# Tuning an antibody Fv against a DUF7662 domain-containing protein

The target is a DUF7662 domain-containing protein from Phenylobacterium sp., and the sequence shown may be one domain of it.

Target: MGKYDPLRAYLRRKRGEPVELSFDDLERILHALLPKGAQHHDWWSNDVADDAKTVQHHAWLDAGYEATLLPGERVSFRRRSPPA

Starting antibody Fv, VH and VL: VH: QVQLVQSGAEVKKPGSSVKVSCKASGGNFKFEYFSWVRQAPGQGLEWMGWILMVLGTTNYAQKFQGRVIITADESSNTAYMELNSLKSEDTAVYYCAKDFFVKSYGRGMTYTDLIDIWGQGTMVTVSS VL: DIVLTQTPLSLPVSLGDQASISCRSSQSLQDSDGNNALHWYLQKPGQSPKLLIYKASDRASGVPDRFSGSGSGTDFTLKISRVEAEDLGVYFCSQSFDVNNITFGAGTKLELK

Backbone model:
Amino acid sequence: MGKYDPLRAYLRRKRGEPVELSFDDLERILHALLPKGAQHHDWWSNDVADDAKTVQHHAWLDAGYEATLLPGERVSFRRRSPPA
Amino acid sequence: QVQLVQSGAEVKKPGSSVKVSCKASGGNFKFEYFSWVRQAPGQGLEWMGWILMVLGTTNYAQKFQGRVIITADESSNTAYMELNSLKSEDTAVYYCAKDFFVKSYGRGMTYTDLIDIWGQGTMVTVSS
Amino acid sequence: DIVLTQTPLSLPVSLGDQASISCRSSQSLQDSDGNNALHWYLQKPGQSPKLLIYKASDRASGVPDRFSGSGSGTDFTLKISRVEAEDLGVYFCSQSFDVNNITFGAGTKLELK
């Protein structure tokens, strides 16, 4: 099981409902620390190539969400709009 | 304050199953882990497994794989431990405990699992 | 499994004595940040265990100064500077370095001579 798989499972259970989580909430879900890179907006980018899918992006993108880093170590997850 | 209240004592026959409940109150347990730990009379502590309340994901100690089922009901803040195919050596006090994921400070930041708040224990006696 | 070996298994004391309890791990419990995932519990007769020390040396809330933990890697020690009657019971070390397989030492019974 990958490090970020629990986040994907959590988000899938939300079925597209908006979700906002603190870093503490995320780390409890993961049973692991977020890396220092998670403090930066780019780490939460939604526009990543498929060959990067072995990293954190699978957790929210594969669950149908986009992530947005918020002030105060929080992250907003919103339903990803389907491509036209 | 956080409290864990467990179901009452049980007397069981060999080959049967037992299910112990653990109701948490006094806090927000959505993203919290709960562990089950048992102690046979006059013996030490054995960790059985943990559950993440919100997802119901579990991890079991190898000794109990295939016999233990840990579940949770997030809406009632209640965790359950079911032990199947009971034997006399399963006679023990069964504890639920809140597994805190505590930040450590040093050269970086780490988390460690910390079993801190324990329920009162549930005696399960397995005898003919 | 990470095996924790406690010594002694029984520690008879007089009140006011110093007491020292050892816990040795089959592998290092020190993470890359230098923190040790080794914890100490006291279980008094008829009670649930209570946390005393976490991360080898940090006292839990409400735990008196007479309790101190030390050590790193594989060798850890719990010391009680002046044993009081309320300190009697069984002391367990525990490791959470392997978050998928938490283990406990066999316990050390602190009892009156």

Every structure here, and the effect of every sequence change, is inferred from how a structure-prediction model rates the interface; nothing has been measured. Residues are numbered sequentially along each chain, not by an antibody scheme.

## VH tyrosine 111 to phenylalanine, with VH isoleucine 115 to leucine

Per the model, binding after this pair of edits, relative to the starting design, moves upward, and the variant becomes the reference. Both residues lie in the third VH loop. Tyr111 hydrogen-bonds to target Asp24 and Glu27 and packs against target Glu27 and Leu33. Phe111 gives up those hydrogen bonds and packs instead on target His31 and Ala32. Residue 115 has no steady target contact before or after. A plausible reading is that a purely nonpolar ring suits this loop of the target better than one carrying a hydroxyl, though the leucine may contribute.

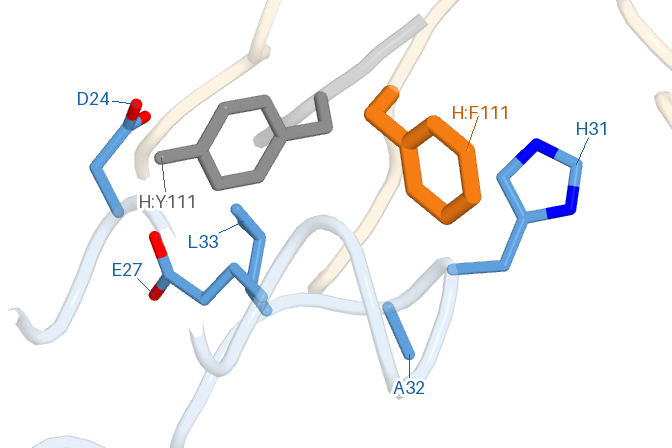
Close-up of VH tyrosine 111 to phenylalanine near target Asp24, Glu27, His31, Ala32 and Leu33, with the old side chain in gray, the new one in orange and the target's residues in blue. In every panel, a dashed line is a polar contact in that particular model; a bond that most other predictions lack is treated as absent in the text.

## VH phenylalanine 31 to tyrosine, with VH tyrosine 33 to histidine

This double edit in the first VH loop is predicted to compromise affinity for the target severely, so the reference stands. In the reference, Phe31 packs among target Tyr10, Leu21, Asp25, Arg28 and Ile29, while the Tyr33 side chain hydrogen-bonds to the backbone of target Arg28 and packs on target Arg28 and His31. With both changed, the model no longer settles on a trustworthy placement, so there are no new contacts to read. Tyr31 may put a polar hydroxyl where a greasy ring was buried, but the two edits cannot be separated.

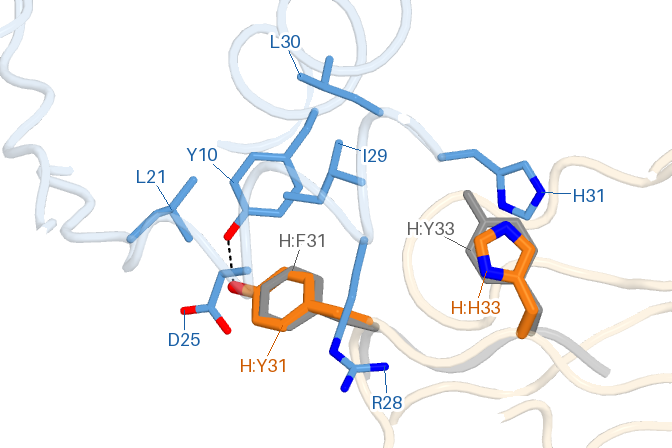
Close-up of VH phenylalanine 31 to tyrosine and VH tyrosine 33 to histidine near target Tyr10, Leu21, Asp25, Arg28, Ile29, Leu30 and His31.

## VH lysine 30 to glutamate, with VH methionine 109 to glycine

Together these edits are a predicted gain for binding, and the variant becomes the new reference. Lys30, in the first VH loop, sits close to target Lys14, positive facing positive. Glu30 forms a salt bridge with that same lysine and a hydrogen bond to target Tyr10. Elsewhere, VH Glu74 gains a salt bridge with target Arg13. In the third loop, Met109 makes only marginal contact with target Lys3 and Leu33, and Gly109 only grazes Leu33. Replacing a repulsion with an attraction is the likelier source of the gain, but the pair was tested as one.

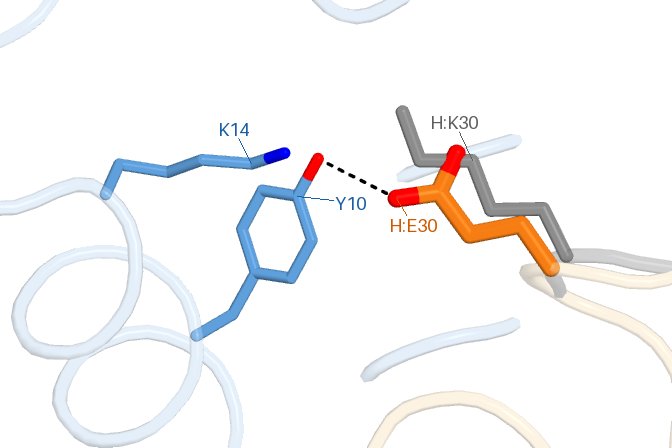
Close-up of VH lysine 30 to glutamate near target Tyr10 and Lys14.

## VH lysine 103 to tyrosine, with VH phenylalanine 111 to glutamine

With both edits in place in the third VH loop, the binder is predicted to underperform the reference, which is kept. Lys103 forms salt bridges with target Asp24 and Glu27 and packs on target Leu33. Tyr103 still packs on Glu27 and Leu33 but has no charge to offer the two acids. Phe111 packs on target Glu27, His31, Ala32 and Leu33; Gln111 keeps only Leu33, adding a hydrogen bond to that residue's backbone. The lost charge pairing and the lost aromatic packing could each account for the decline.

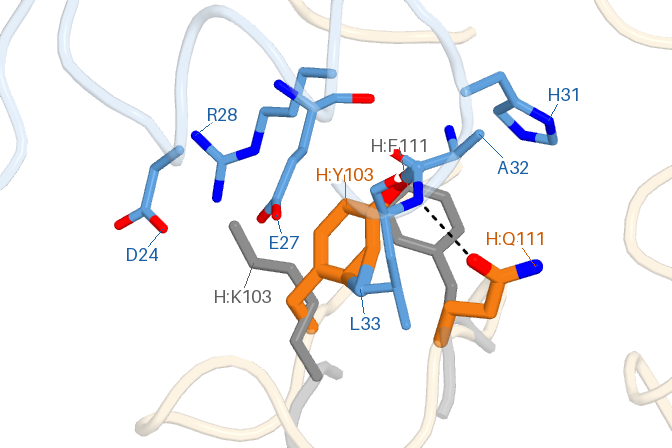
Close-up of VH lysine 103 to tyrosine and VH phenylalanine 111 to glutamine near target Asp24, Glu27, Arg28, His31, Ala32 and Leu33.

## VH tyrosine 33 to valine, with VH aspartate 113 to tyrosine

By the model's reckoning, this variant is a weaker binder than the reference, and it is set aside. Tyr33, in the first VH loop, loses its hydrogen bond to the backbone of target Arg28 and its packing on target Arg28 and His31; Val33 has no steady target contact at all. In the third loop, Tyr113 keeps aspartate's hydrogen bond to target His31 and adds packing there, while VH Phe101 lets go of the same histidine. Valine is smaller and cannot hydrogen-bond through its side chain, which probably explains at least part of the loss.

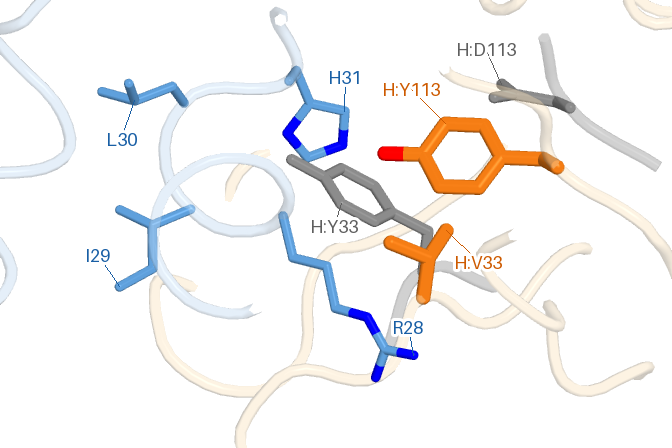
Close-up of VH tyrosine 33 to valine and VH aspartate 113 to tyrosine near target Arg28, Ile29, Leu30 and His31.

## VH tryptophan 50 to phenylalanine, with VH leucine 55 to tyrosine

Per the model, binding after these two edits in the second VH loop, relative to the reference, moves sharply downward, and the reference stays. The contacts alone do not explain so large a drop. Phe50 still packs on target His31, as Trp50 does. Tyr55 keeps leucine's packing on target Pro6, Ala9 and Tyr10, and even adds Arg13. One possibility is that the bulkier, more polar tyrosine fits this helix face less comfortably, but the smaller ring at 50 could matter as well.

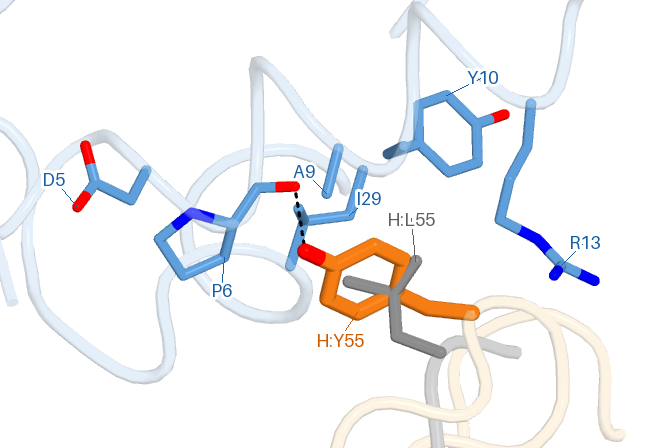
Close-up of VH leucine 55 to tyrosine near target Asp5, Pro6, Ala9, Tyr10, Arg13 and Ile29.

## VH threonine 110 to serine, with VL valine 99 to isoleucine

This pair of edits is predicted to boost affinity for the target, and the variant is carried forward as the reference. In the third VH loop, residue 110 is only marginally in touch with target Leu33, whether threonine or serine. In the third VL loop, Ile99 packs on target His31, as valine did. VH Tyr105 also gains packing on target Leu33. Isoleucine's extra bulk may fill the space beside His31 slightly better, but neither edit has been tested alone.

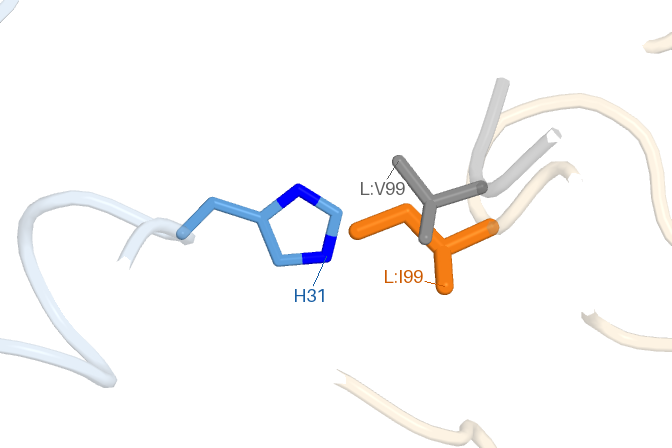
Close-up of VL valine 99 to isoleucine near target His31.

## VH phenylalanine 31 to arginine, with VH leucine 55 to serine

The combination is a predicted loss for binding, and a large one; the reference is unchanged. Phe31 packs on target Tyr10, Leu21, Asp25, Arg28 and Ile29, and Leu55 on target Pro6, Ala9 and Tyr10. After the edits the model has no dependable placement for the binder, so the fate of each contact is unknown. The likely trouble is that two nonpolar anchors go at once: arginine brings a positive charge near target Arg28, and serine is too small and polar to replace leucine's packing.

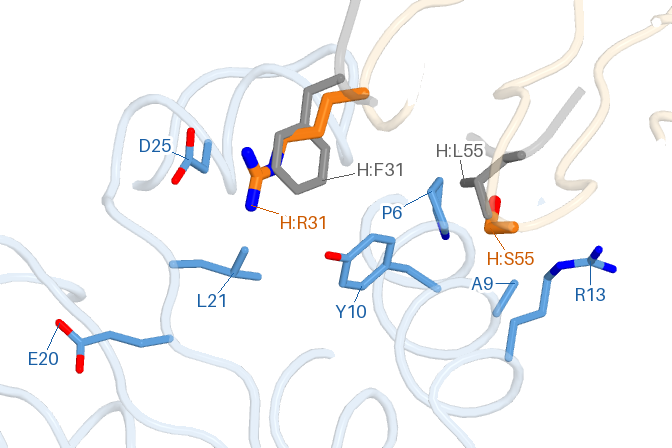
Close-up of VH phenylalanine 31 to arginine and VH leucine 55 to serine near target Pro6, Ala9, Tyr10, Arg13, Glu20, Leu21 and Asp25.

## VH leucine 55 to glutamine, with VH lysine 103 to leucine

With these edits in place, the binder is predicted to underperform the reference by a wide margin, and it is not kept. Leu55 packs on target Pro6, Ala9 and Tyr10; Lys103 bridges to target Asp24 and Glu27 and packs on Leu33. The model again loses confidence in where the binder sits. The swap puts a polar side chain on a nonpolar patch and a nonpolar one beside two acids, a plausible double mismatch, though the share owed to each is unknown.

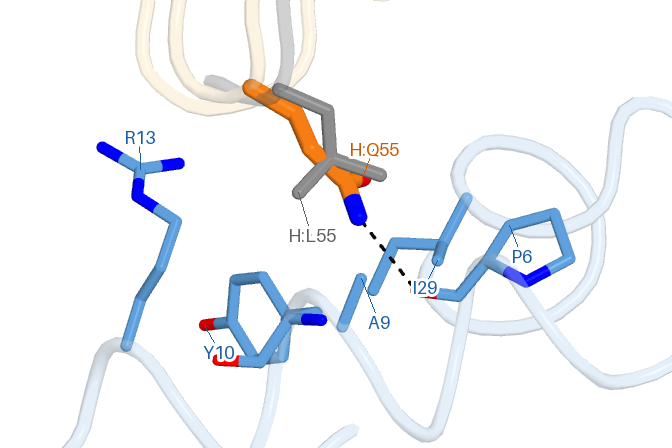
Close-up of VH leucine 55 to glutamine near target Pro6, Ala9, Tyr10, Arg13 and Ile29.

## VH lysine 103 to serine

By the model's reckoning, this single edit gives a far weaker binder than the reference, which remains. Ser103 still hydrogen-bonds to target Asp24 and Glu27, but the salt bridges and the packing on target Leu33 are gone. The neighbors shift too: VH Tyr105 trades its hydrogen bond to Glu27 and its packing on Leu33 for packing on target Phe23 and Glu73, VH Phe111 leaves Glu27, and VH Asp113 gains a hydrogen bond to His31. Here the loss belongs to position 103 alone, and it suggests that hydrogen bonds without a positive charge are a poor substitute beside two acids.

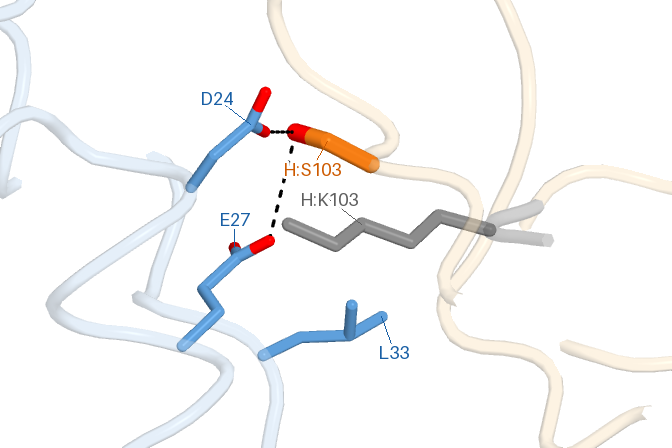
Close-up of VH lysine 103 to serine near target Asp24, Glu27 and Leu33.

## VH aspartate 99 to histidine

Per the model, binding after this edit, relative to the reference, moves upward, and the variant becomes the reference. Residue 99, at the start of the third VH loop, has no steady target contact as either aspartate or histidine, so any effect must be indirect. VH Asp113 gains a hydrogen bond to target His31 and packs on it, while VH Phe101 loses its packing on that histidine. The contacts show a rearrangement around His31 but not why histidine at 99 should bring it about.

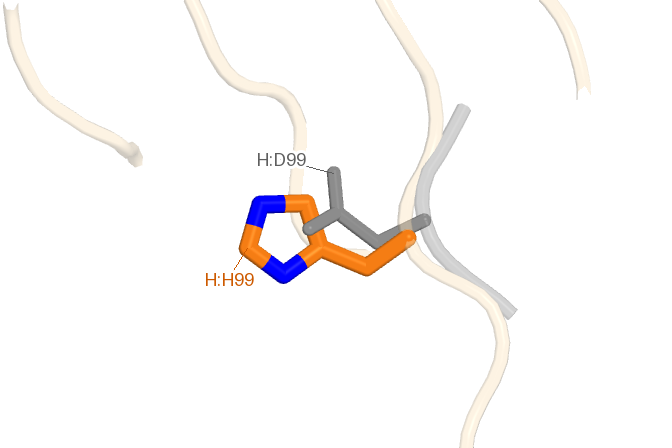
Close-up of VH aspartate 99 to histidine, with no target residue close enough to be drawn.

## VH lysine 103 to isoleucine, with VH tyrosine 105 to phenylalanine

The two edits, both in the third VH loop, are predicted to compromise affinity for the target, and the reference holds. Ile103 keeps the packing on target Leu33 but not the salt bridges with target Asp24 and Glu27. Tyr105 hydrogen-bonds to Glu27 and packs on Glu27 and Leu33; Phe105 has no steady contact. VH Arg107 gains a salt bridge with Asp24 and packing on target Phe23, and VH Phe101 packs on His31, yet these do not make up the difference. Losing polar and charged partners for the target's acids is the probable cause.

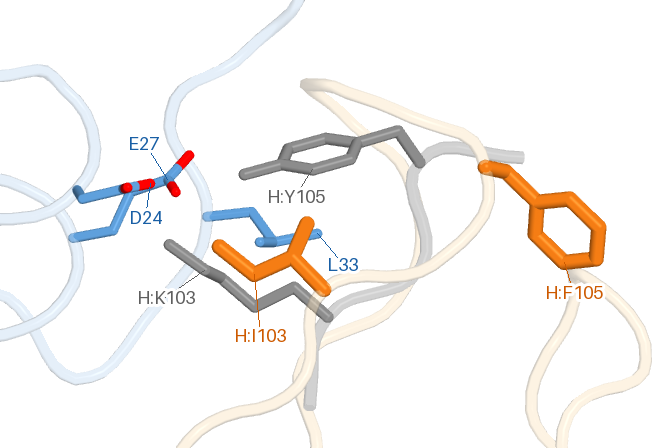
Close-up of VH lysine 103 to isoleucine and VH tyrosine 105 to phenylalanine near target Asp24, Glu27 and Leu33.

## VH valine 54 to threonine, with VH tyrosine 105 to valine

This pair is a predicted loss for binding, so the reference stays in place. In the second VH loop, Val54 packs on target Tyr10, and its backbone hydrogen-bonds to target Arg13. Thr54 keeps the backbone bond but not the packing, perhaps because it is more polar. In the third loop, Val105 retains none of tyrosine's contacts with target Glu27 and Leu33. Either change could be responsible.

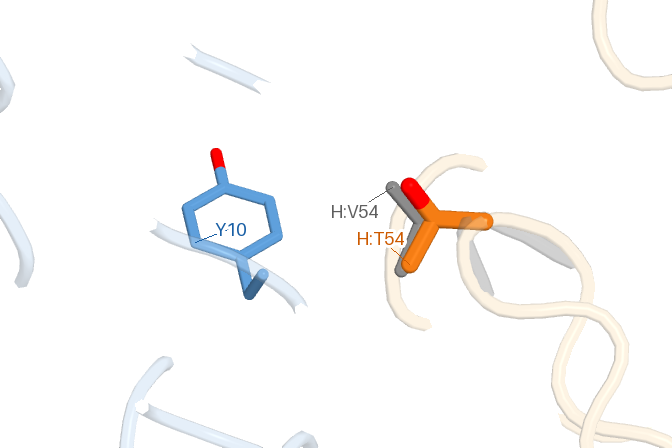
Close-up of VH valine 54 to threonine near target Tyr10.

## VH lysine 103 to arginine, with VH phenylalanine 111 to tyrosine

With both edits in place, the binder is predicted to underperform the reference and is not carried forward. The contacts do not show why. Arg103 keeps the salt bridges with target Asp24 and Glu27 and the packing on Leu33; Tyr111 packs on the same four target residues as phenylalanine, Glu27, His31, Ala32 and Leu33; and VH Phe101 even gains packing on His31. A hydroxyl placed against a largely nonpolar patch may carry a cost that a list of contacts misses.

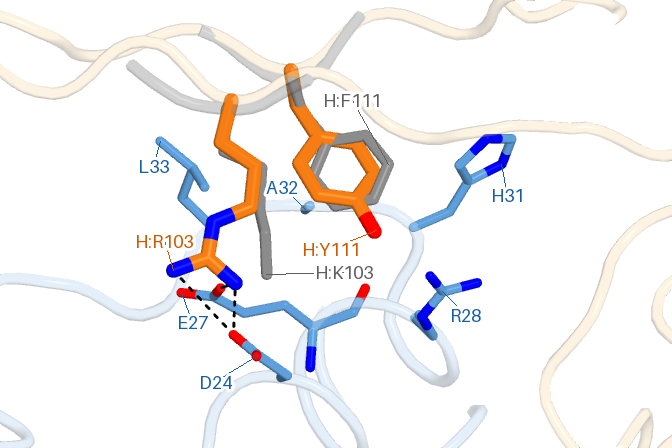
Close-up of VH phenylalanine 111 to tyrosine and VH lysine 103 to arginine near target Asp24, Glu27, Arg28, His31, Ala32 and Leu33.

## VH phenylalanine 111 to aspartate, with VH aspartate 113 to leucine

By the model's reckoning, this variant is a far weaker binder than the reference, which is retained. Asp111 loses phenylalanine's packing and lies close to target Glu27, negative near negative. Leu113 drops aspartate's hydrogen bond to and packing on target His31. VH Tyr105 and Phe101 also lose contacts, with Glu27 and Leu33 and with Arg28 respectively. New contacts from VH Tyr33 to His31 and from VH Lys103 to Asp24 do not compensate. Charge repulsion at 111 is a likely contributor.

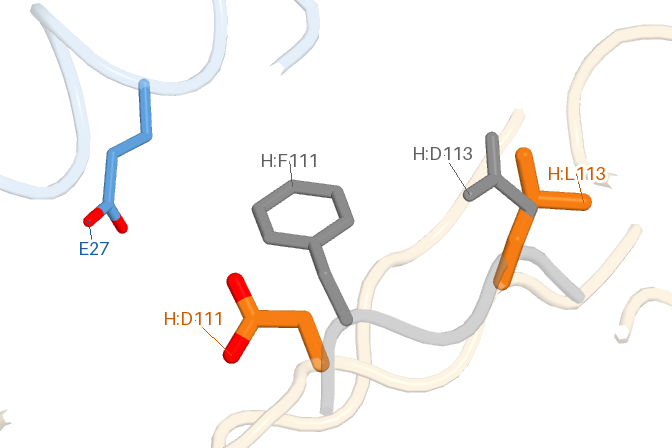
Close-up of VH phenylalanine 111 to aspartate and VH aspartate 113 to leucine near target Glu27, with the old binder laid onto the new pose.

## VH tyrosine 33 to valine, with VH phenylalanine 111 to tyrosine

Per the model, binding after these edits, relative to the reference, moves far downward, and the reference is kept. Val33 makes only slight contact with target His31 and loses tyrosine's hydrogen bond to the backbone of target Arg28. Tyr111 gains hydrogen bonds to His31, both side chain and backbone, but no longer packs on target Glu27. VH Asp113 also stops packing on His31. The new hydrogen bonds evidently do not rescue the prediction, and the loss of the larger, polar ring at 33 probably weighs heavily.

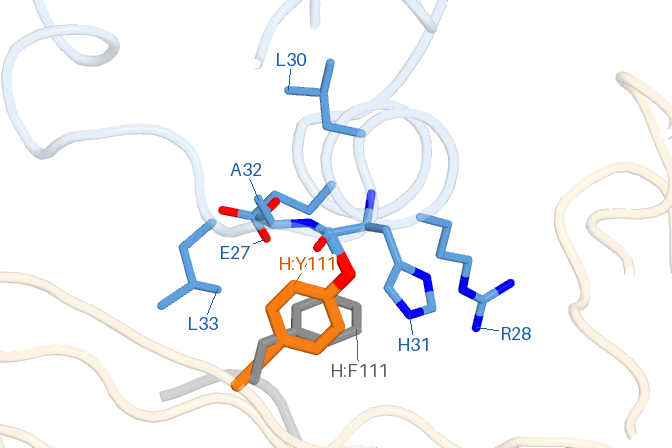
Close-up of VH phenylalanine 111 to tyrosine near target Glu27, Arg28, Leu30, His31, Ala32 and Leu33.

## VH histidine 99 to aspartate, with VL isoleucine 99 to valine

Putting back these two earlier residues is predicted to compromise affinity for the target, and the reference is unchanged. VL Val99 still packs on target His31, as isoleucine does, and VH residue 99 still has no steady target contact. VH Asp113, however, loses its hydrogen bond to and packing on His31, while VH Phe101 packs there instead. This mirrors the rearrangement seen when His99 was introduced, so that residue may indirectly favor the Asp113 contact. The smaller VL side chain could add to the loss.

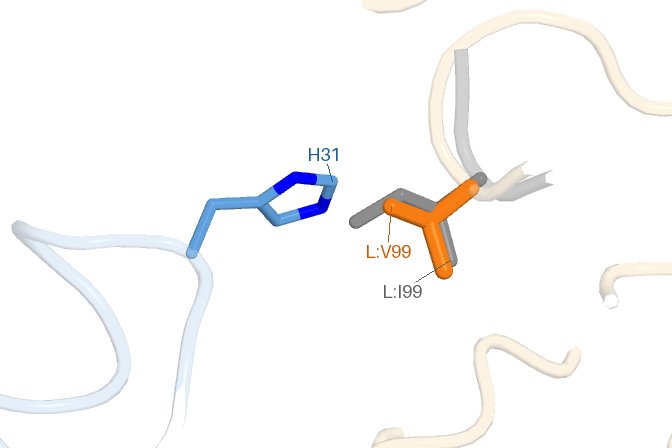
Close-up of VL isoleucine 99 to valine near target His31.

## VH leucine 55 to tyrosine, with VH serine 104 to tyrosine

The pair is a predicted loss for binding, and the reference stands. In the second VH loop, Tyr55 packs on target Ala9 and Arg13 but gives up leucine's contacts with target Pro6 and Tyr10. VH Glu30 also loses its hydrogen bond to Tyr10. In the third loop, residue 104 touches target Leu33 only marginally before and after. Leucine's compact, nonpolar side chain seems the better match for this helix face, though Tyr104 is not ruled out as a cause.

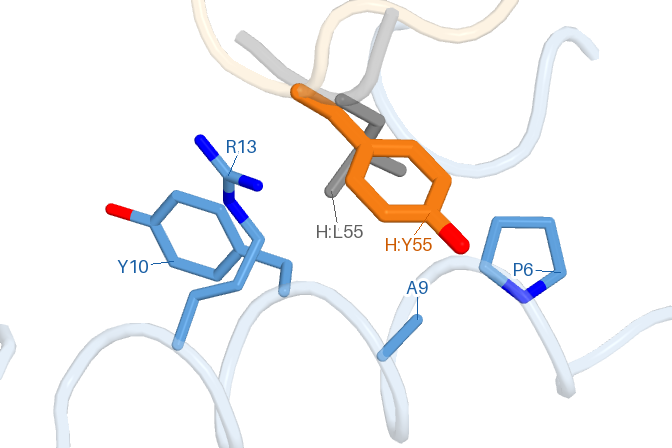
Close-up of VH leucine 55 to tyrosine near target Pro6, Ala9, Tyr10 and Arg13.

## The best design

The overall best is the variant that introduced VH His99. Relative to the start it carries VH Glu30, His99, Gly109, Ser110, Phe111 and Leu115, and VL Ile99. It is predicted to bind far better than the starting design, with a confidently modelled interface.

Final antibody Fv, VH and VL: VH: QVQLVQSGAEVKKPGSSVKVSCKASGGNFEFEYFSWVRQAPGQGLEWMGWILMVLGTTNYAQKFQGRVIITADESSNTAYMELNSLKSEDTAVYYCAKHFFVKSYGRGGSFTDLLDIWGQGTMVTVSS VL: DIVLTQTPLSLPVSLGDQASISCRSSQSLQDSDGNNALHWYLQKPGQSPKLLIYKASDRASGVPDRFSGSGSGTDFTLKISRVEAEDLGVYFCSQSFDINNITFGAGTKLELK

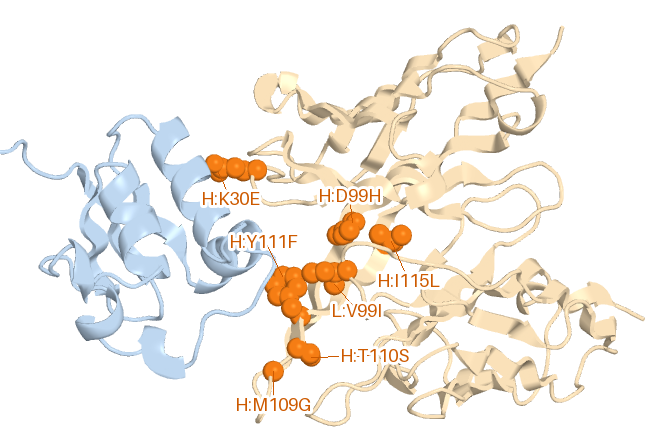
The whole final complex, with the target in pale blue, the binder in pale orange and the side chains that differ from the start shown as orange spheres.

## What this target wants from a binder

The predictions favor a positive charge facing target Asp24 and Glu27. Lysine at VH 103 fills that role, and serine tested alone there is predicted to be far worse. Tyrosine, leucine and isoleucine also accompany losses, always alongside another edit. Arginine keeps the contacts, and its one trial is clouded by a second change. Nearby, Tyr105 reaches Glu27 and Leu33, and neither phenylalanine nor valine keeps those contacts.

Around target His31, Ala32 and Leu33, the predictions favor a nonpolar aromatic ring at VH 111. Phenylalanine does better than tyrosine in every comparison, and glutamine and aspartate fare poorly too, but each of these trials included a second edit. Beside it, Asp113 and VL Ile99 both engage His31, with less certain individual value.

On the target's helices, the predictions favor nonpolar Phe31 and Leu55 in VH, and Tyr33 for its packing and its hydrogen bond to the backbone of Arg28. Every replacement tried at these three positions coincided with a loss, though never alone. Glu30 suits target Lys14, where lysine would face like charge.

What to avoid, then, is polar or undersized side chains on the nonpolar patches, negative charge near Glu27 and positive charge near Lys14. Two cautions remain. Keeping a contact does not guarantee a good prediction, as tyrosine at 55 and at 111 shows. And a residue that never touches the target can still matter: histidine at VH 99, tested alone, is predicted to help for reasons the contacts do not reveal.